Reshaping a nanobody against a response regulator receiver domain

The target is a response regulator receiver domain-containing protein from Bacillales, and the sequence may cover just one domain of it. The site spans helices, a strand and the loop that follows that strand.

Target sequence: MEKIKVMLVDDNRELLDLMEEYFEDQSDLEVVGKAYNGNECIDFLNETIPDVLVLDIIMPHMDGLAVLSKIKENSKTKSVQVIMLTAFGQEDVTKKAVDLGASYFILKVSVK

Starting nanobody: QVQLVESGGGLVQAGGSLRLSCAASGSTISNYIMGWYRQAPGKQRELVAVINPFGQTEYADSVEGRSTISSDNAKNTVYLQLSSLKPEDTAVYYCNAQEAIWRPYSDADSYWGQGTQVTVSS

Modelled complex:
């Protein structure tokens, strides 16, 4: 059985390394890419279509909602399952993400 | 769906240390944001520390620098190491598990243990 292909998108490099470790510890998952902003994410998607995209909601320049919208409007990528990374107090942005087609949410916890 | 049992509380002198344990059963802790909360007599329950499945942690200001939350997935157990204890740390300490991944428009389920008493004497 082929592994589920996961792509990770967040501007926090340390978090992406931790998430990669977490997802690859799952025997049925494989991290196929990491992107540190929305533009890198879109560029990756032009070459490779993952099964699941884990996508930070708030990023500089092109935020996660803009990326989500582009993904769901494109026939090649609209079937990608999108999991949004959220933080405490982002309920309004979460509602927008649902309307744009996000499937699930994961809560980020900050490191001091 | 998950049951939580705290242990490791007790009486300790100021300046001392304790390690609290939270043993989980019924589900793996890797599915949850695990947390420690405390409630002193006459006060509201307050956050002490949390850890998510990725290992990110956050601490209340009152315990920052004096506490460490950690997890052991093999034992399905979360720990809280408290050091430099003060009388104001006296409270019942509760373990909490909150679903880490959730669907829109549903509240994430949250589960609590029974609590363990920590008493810090001067």

Residues are numbered sequentially along each chain, not by an antibody scheme. Every structure and outcome here is a computed prediction, and none comes from an assay.

At the start, the binder's CDR2 lies against the target's helix from Leu15 to Tyr22 and its loop around Val109, while CDR3 runs along the target's strand from Tyr104 to Leu107. In each round a script makes changes to the baseline, the best design so far.

1. The binder's Pro53 in CDR2 rests on the target's Tyr22, while its Asp107 in CDR3 has no lasting contact. Would you call P53I with D107E better, worse or a tie? Better, by prediction, and the pair becomes the baseline. Ile53 still meets Tyr22, Glu107 stays free, and the binder's Pro104 gains the target's Ser103. Isoleucine may suit the aromatic ring, but neither change is tested alone.

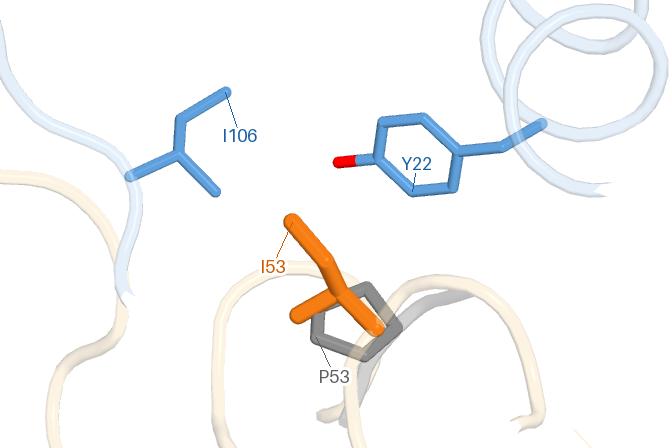
P53I near the target's Tyr22 and Ile106, with the old side chain gray, the new one orange and target residues blue. Throughout, dashed lines are the polar contacts of just the one model drawn; the text goes by what most predictions agree on, which may be fewer bonds.

2. In CDR3, Ala100 makes a backbone hydrogen bond with the target's Leu107, and Pro104 sits against the target's Val98, Ser103 and Phe105. With A100V and P104W, is the complex more or less stable? Less stable, as modelled. Val100 keeps the bond, but Trp104 holds only Val98, which the binder's Tyr105 loses. New contacts from the binder's Asn52 to the target's Lys108 do not compensate. Proline's compact ring may fit better, though valine could share the blame.

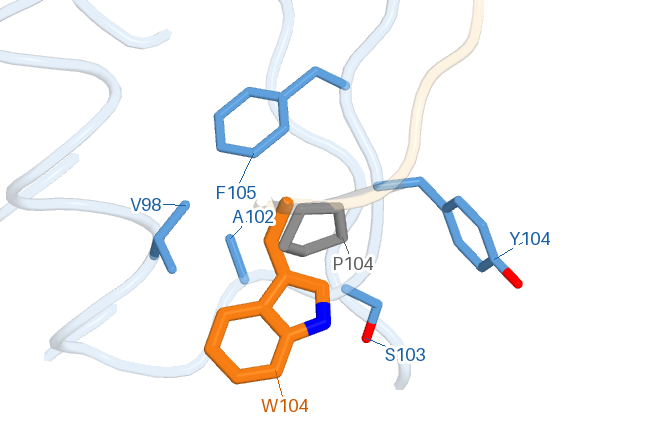
P104W beside the target's Val98, Ser103 and Phe105.

3. From the same Ala100 and Pro104, with the same contacts, would the binder bind better or worse after A100N and P104E? Worse, the prediction says. Asn100 adds a hydrogen bond to the backbone of the target's Leu107, yet Glu104 keeps only the target's Val98. Both proline replacements give up the target's Ser103 and Phe105, which suggests a shared cause without isolating it.

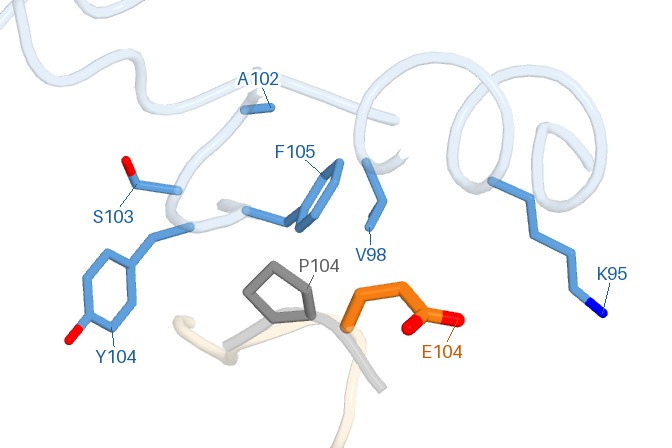
P104E with the target's Lys95, Val98, Ser103 and Phe105.

4. Phe54 in CDR2 nestles among the target's Leu15, Met19, Tyr22, Phe23 and Ile106. Trp102 in CDR3 bonds to the backbone of the target's Phe105 and covers that residue, Ile106 and Leu107. Do F54M and W102I enhance binding? No, predicted binding falls sharply. Met54 retains only Leu15 and Met19, while Ile102 keeps the backbone bond but loses Ile106. Removing both aromatic rings probably leaves this hydrophobic surface poorly covered.

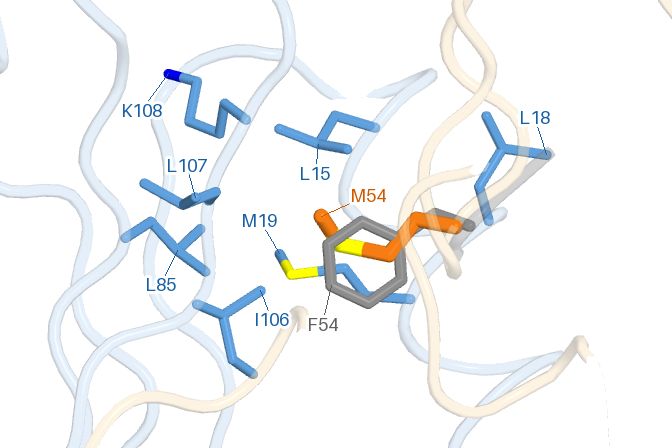
F54M among the target's Leu15, Met19 and Ile106.

5. Thr57 in CDR2 has no regular partner, and Ile101 in CDR3 leans on the target's Tyr104 and Ile106. If we introduce T57L and I101V, should we expect improvement? No, expect no meaningful difference, so the baseline stays. Leu57 remains out of contact and Val101 keeps only Ile106. The lost touch on Tyr104 seems to be worth little.

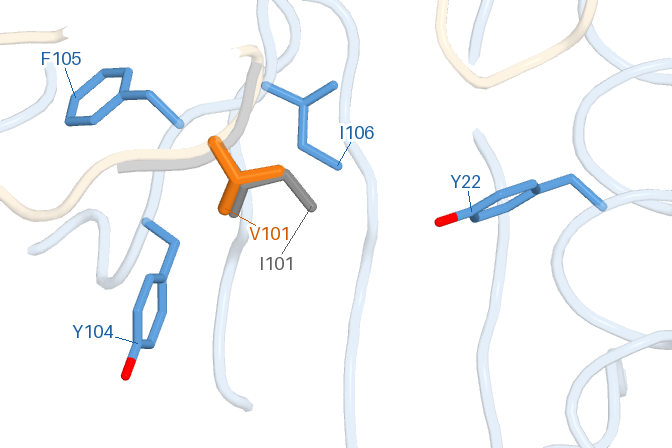
I101V beside the target's Tyr104 and Ile106.

6. Return to the binder's Phe54, in its pocket between the target's helix and Ile106. Would F54L alone help or hurt the interaction? It is predicted to hurt badly, and the binder can no longer be placed with confidence. Leucine is hydrophobic too, so the pocket probably needs the size and flat shape of the ring.

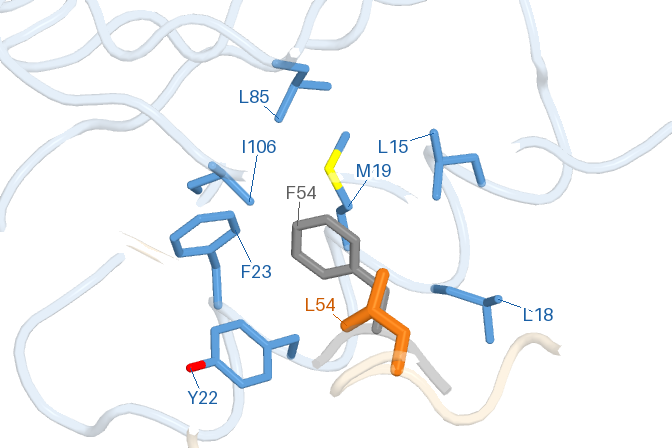
F54L with the target's Leu15, Met19, Tyr22, Phe23 and Ile106.

7. The binder's Ile101 still lies on the target's Tyr104 and Ile106. Is I101G better, worse or a tie? Better, as computed, and it joins the baseline. Gly101 only grazes the target's strand, and the binder's Trp102 loses Ile106, so contacts do not explain the gain. Glycine may let CDR3 adopt a backbone shape that is awkward for isoleucine or valine.

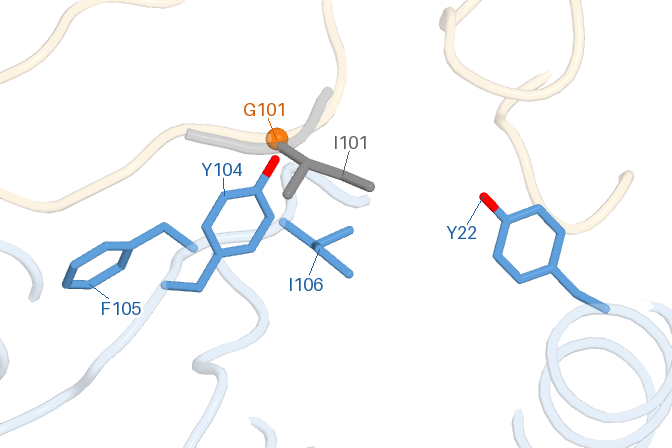
I101G next to the target's Tyr104, Phe105 and Ile106.

8. Gly55 in CDR2 just brushes the target's Leu18. Does G55S make the complex more or less stable? Less stable, in the prediction. Ser55 is equally remote, while the binder's Gln56 gains a hydrogen bond to the backbone of the target's Val109 and the binder's Gln98 reaches the target's Phe88. These gains cannot explain a decline; perhaps the turn needs glycine's flexibility.

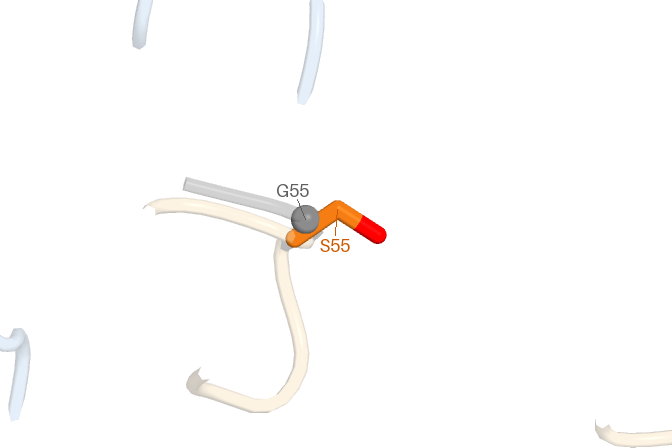
G55S, with no target residue near enough to draw.

9. Ile33 in CDR1 touches the target's Leu107 and Val109. Would the binder bind better or worse after I33L? Its predicted binding is worse. Leu33 keeps Leu107 but loses Val109. Leucine has the same volume but branches farther from the backbone, so shape is the likely problem.

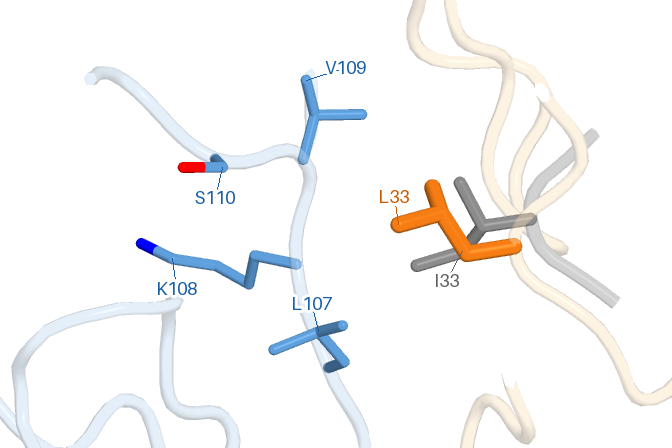
I33L facing the target's Leu107 and Val109.

10. Gln56 in CDR2 rests on the target's Leu15, and Asp109 in CDR3 has no consistent contact. Do Q56Y and D109Y enhance binding? Yes, predicted binding improves, and both are carried forward. Tyr56 hydrogen-bonds to the target's Asn12 and spreads over Glu14, Leu15, Leu18 and Val109. The binder's Phe54 trades the target's Leu15 and Leu85 for Leu18, and the binder's Ile53 leaves the target's Tyr22. A ring with a polar tip plausibly suits this mixed surface. The binder's Tyr109 stays free, but its share cannot be separated.

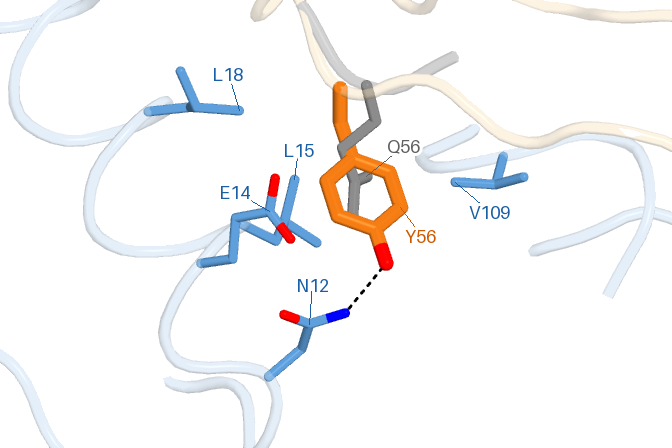
Q56Y against the target's Asn12, Glu14, Leu15 and Leu18.

11. The binder's Ile33 now touches only the target's Leu107. Should we expect I33V to improve the design? Yes, improvement is expected, and valine enters the baseline. Val33 reaches both Leu107 and the target's Val109. The binder's Val50 also gains Val109 as its Tyr56 lets go, and its Glu58 gains the target's Ser110. A smaller side chain, branched near the backbone, may let the target's loop settle closer than isoleucine or leucine does.

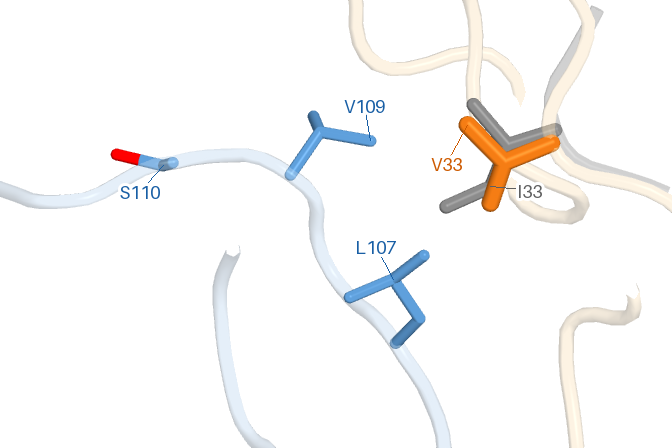
I33V by the target's Leu107, Val109 and Ser110.

12. Glu99 in CDR3 makes only glancing contact with the target's Leu107. Would E99L help or hurt? It hurts greatly in the model. The binder shifts, leaving Leu99 just within reach of the target's Phe105. The binder's Val33, Glu58 and Pro104 lose the target's Val109, Ser110 and Phe105, respectively. Glutamate may support the shape of CDR3, since its own contact is too faint to explain this.

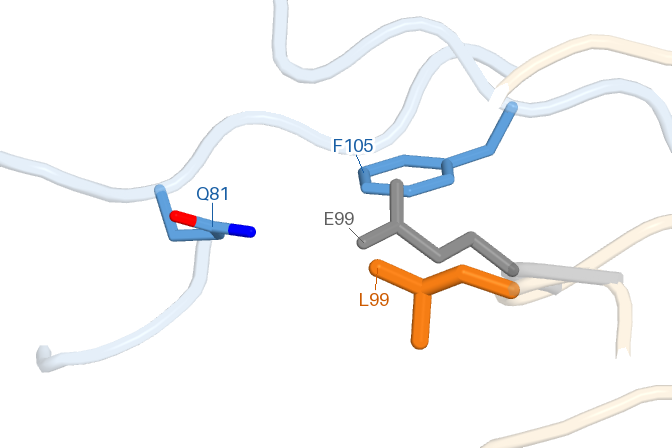
E99L near the target's Gln81 and Phe105, with the old binder laid onto the new pose.

13. Glu58 in CDR2 lies against the target's Val109 and Ser110. Does E58Y count as better, worse or a tie? Worse, by prediction. Tyr58 touches the target's Val111 instead, and Val109 slips from the binder's Val33 and Val50, though the binder's Tyr56 regains it. The bulky ring probably displaces the target's loop.

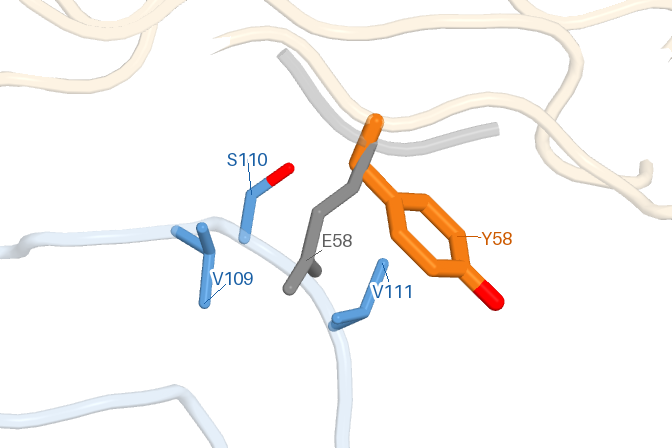
E58Y alongside the target's Val109, Ser110 and Val111.

14. The binder's Gly101 skims the target's strand, while its Trp102 bonds to the backbone of the target's Phe105 and covers Phe105 and Leu107. With G101I and W102P, is the complex more or less stable? Far less stable, as computed, with no reliable placement. Proline has no backbone NH to donate and no aromatic surface. Since earlier designs tolerate Ile101, proline is the likelier cause.

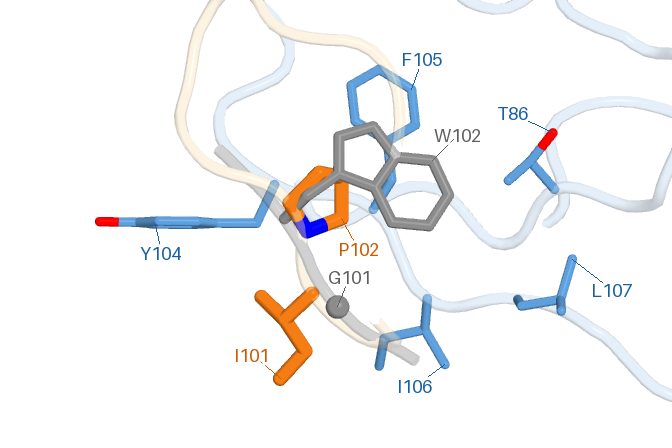
W102P and G101I along the target's Tyr104, Phe105, Ile106 and Leu107.

15. The binder's Tyr56 bonds to the target's Asn12 and covers Glu14, Leu15 and Leu18, while its Gly101 hardly meets the strand. Would it bind better or worse after Y56W and G101N? Much worse, the model predicts, and in a different pose. Trp56 touches the target's Leu15, Leu18 and Val109 without the Asn12 bond, and Asn101 grazes the target's Ile83. Losing either the hydroxyl or the glycine could be responsible.

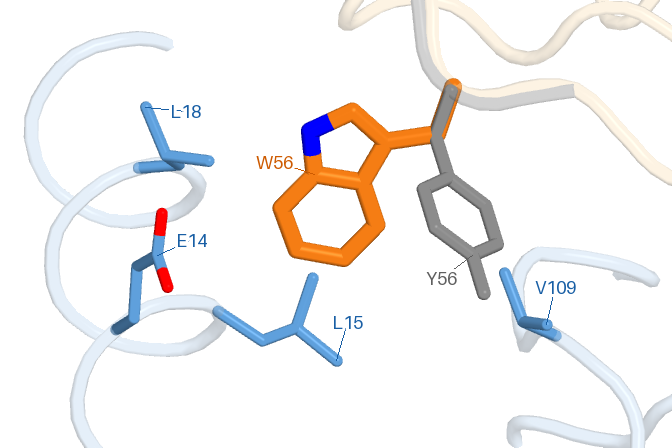
Y56W near the target's Glu14, Leu15, Leu18 and Val109, with the old binder laid onto the new pose.

16. The binder's Gln98 in CDR3 contacts the target's Leu107. Does Q98V enhance binding? No, predicted binding is about the same, and glutamine stays. The new valine adds the target's Phe88. The target's Val109 passes from the binder's Val50 to its Tyr56, and the binder's Glu58 loses the target's Ser110. Gains and losses may simply cancel.

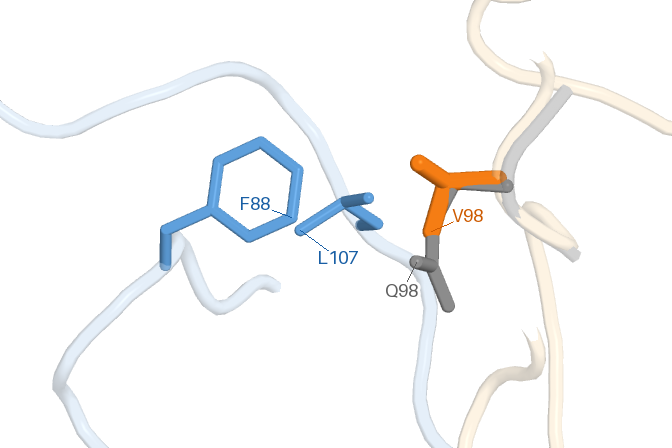
Q98V beside the target's Phe88 and Leu107.

17. The binder's Phe54 now sits among the target's Leu18, Met19, Tyr22, Phe23 and Ile106. On this baseline, should we expect improvement from F54L? No, expect a steep decline. Again the modelled position is uncertain, so the intervening gains apparently cannot substitute for the ring.

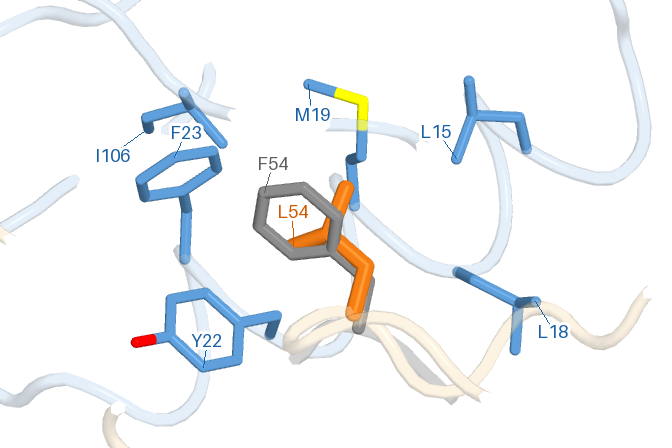
F54L near the target's Leu18, Met19, Tyr22 and Phe23, with the variant laid onto the earlier design's pose.

18. With the binder's Phe54 in that same pocket, would F54N help or hurt? The predicted harm is large, and no trustworthy arrangement emerges. Asparagine is small and polar, so it would probably underfill the pocket and struggle to find hydrogen-bond partners there.

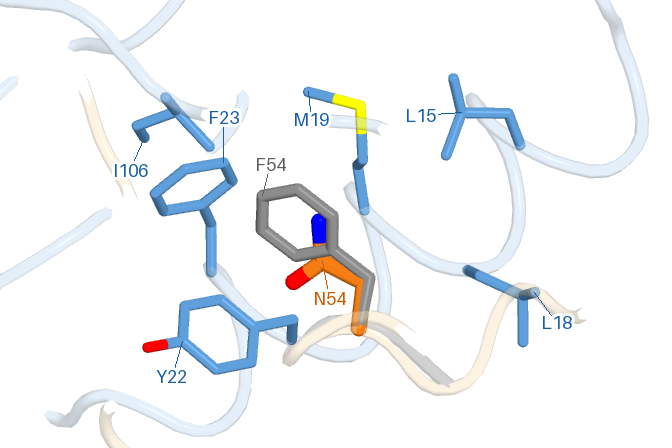
F54N near the target's Met19, Tyr22, Phe23 and Ile106, with the variant laid onto the earlier design's pose.

19. The binder's Gly101 lightly brushes the target's Tyr104, Phe105 and Ile106. Is G101P better, worse or a tie? Far worse, by prediction, and the model cannot settle on a placement. Proline restricts the backbone, probably upsetting the strand pairing made by the binder's Ala100 and Trp102 on either side.

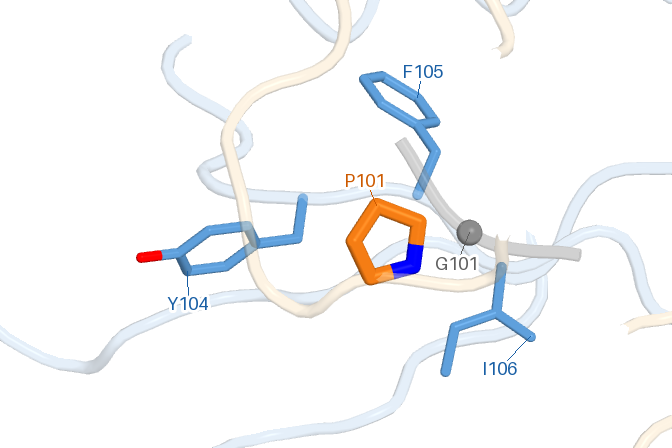
G101P beside the target's Tyr104, Phe105 and Ile106.

The best design is the baseline from round 11, carrying I33V, P53I, Q56Y, I101G, D107E and D109Y. It is predicted to be far better than the start, with a confidently modelled interface.

Final nanobody: QVQLVESGGGLVQAGGSLRLSCAASGSTISNYVMGWYRQAPGKQRELVAVINIFGYTEYADSVEGRSTISSDNAKNTVYLQLSSLKPEDTAVYYCNAQEAGWRPYSEAYSYWGQGTQVTVSS

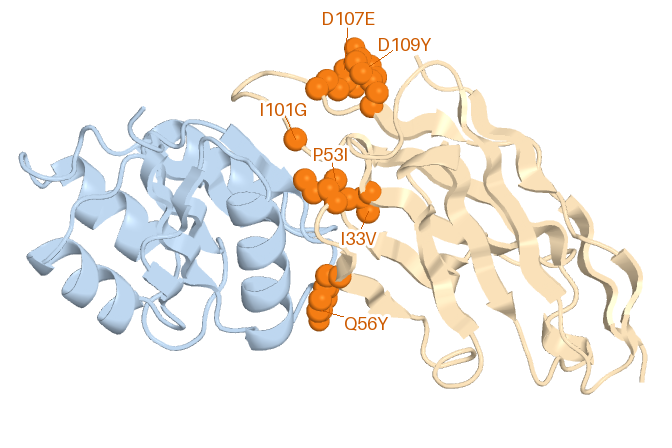
The whole final complex, with the target pale blue, the binder pale orange and side chains that differ from the start as orange spheres.

So what does this target want? The predictions favor phenylalanine at binder position 54, filling the pocket formed by the target's Leu18, Met19, Tyr22, Phe23 and Ile106. They also favor a CDR3 whose Ala100 and Trp102 pair with the backbone of the target's Leu107 and Phe105, with a flexible glycine between them. Around the target's Val109 they prefer a compact valine at binder position 33 and glutamate at 58. With less certainty, because the changes come in pairs, they favor the binder's Tyr56 reaching the target's Asn12, its tryptophan at 102, and its Pro104 against the target's Val98, Ser103 and Phe105.

In the binder, the predictions argue against smaller or polar side chains at 54, proline at 101 and probably 102, leucine at 33 and tyrosine at 58. They also favor keeping its Gly55 and Glu99, which hardly touch the target but may hold the loops in shape.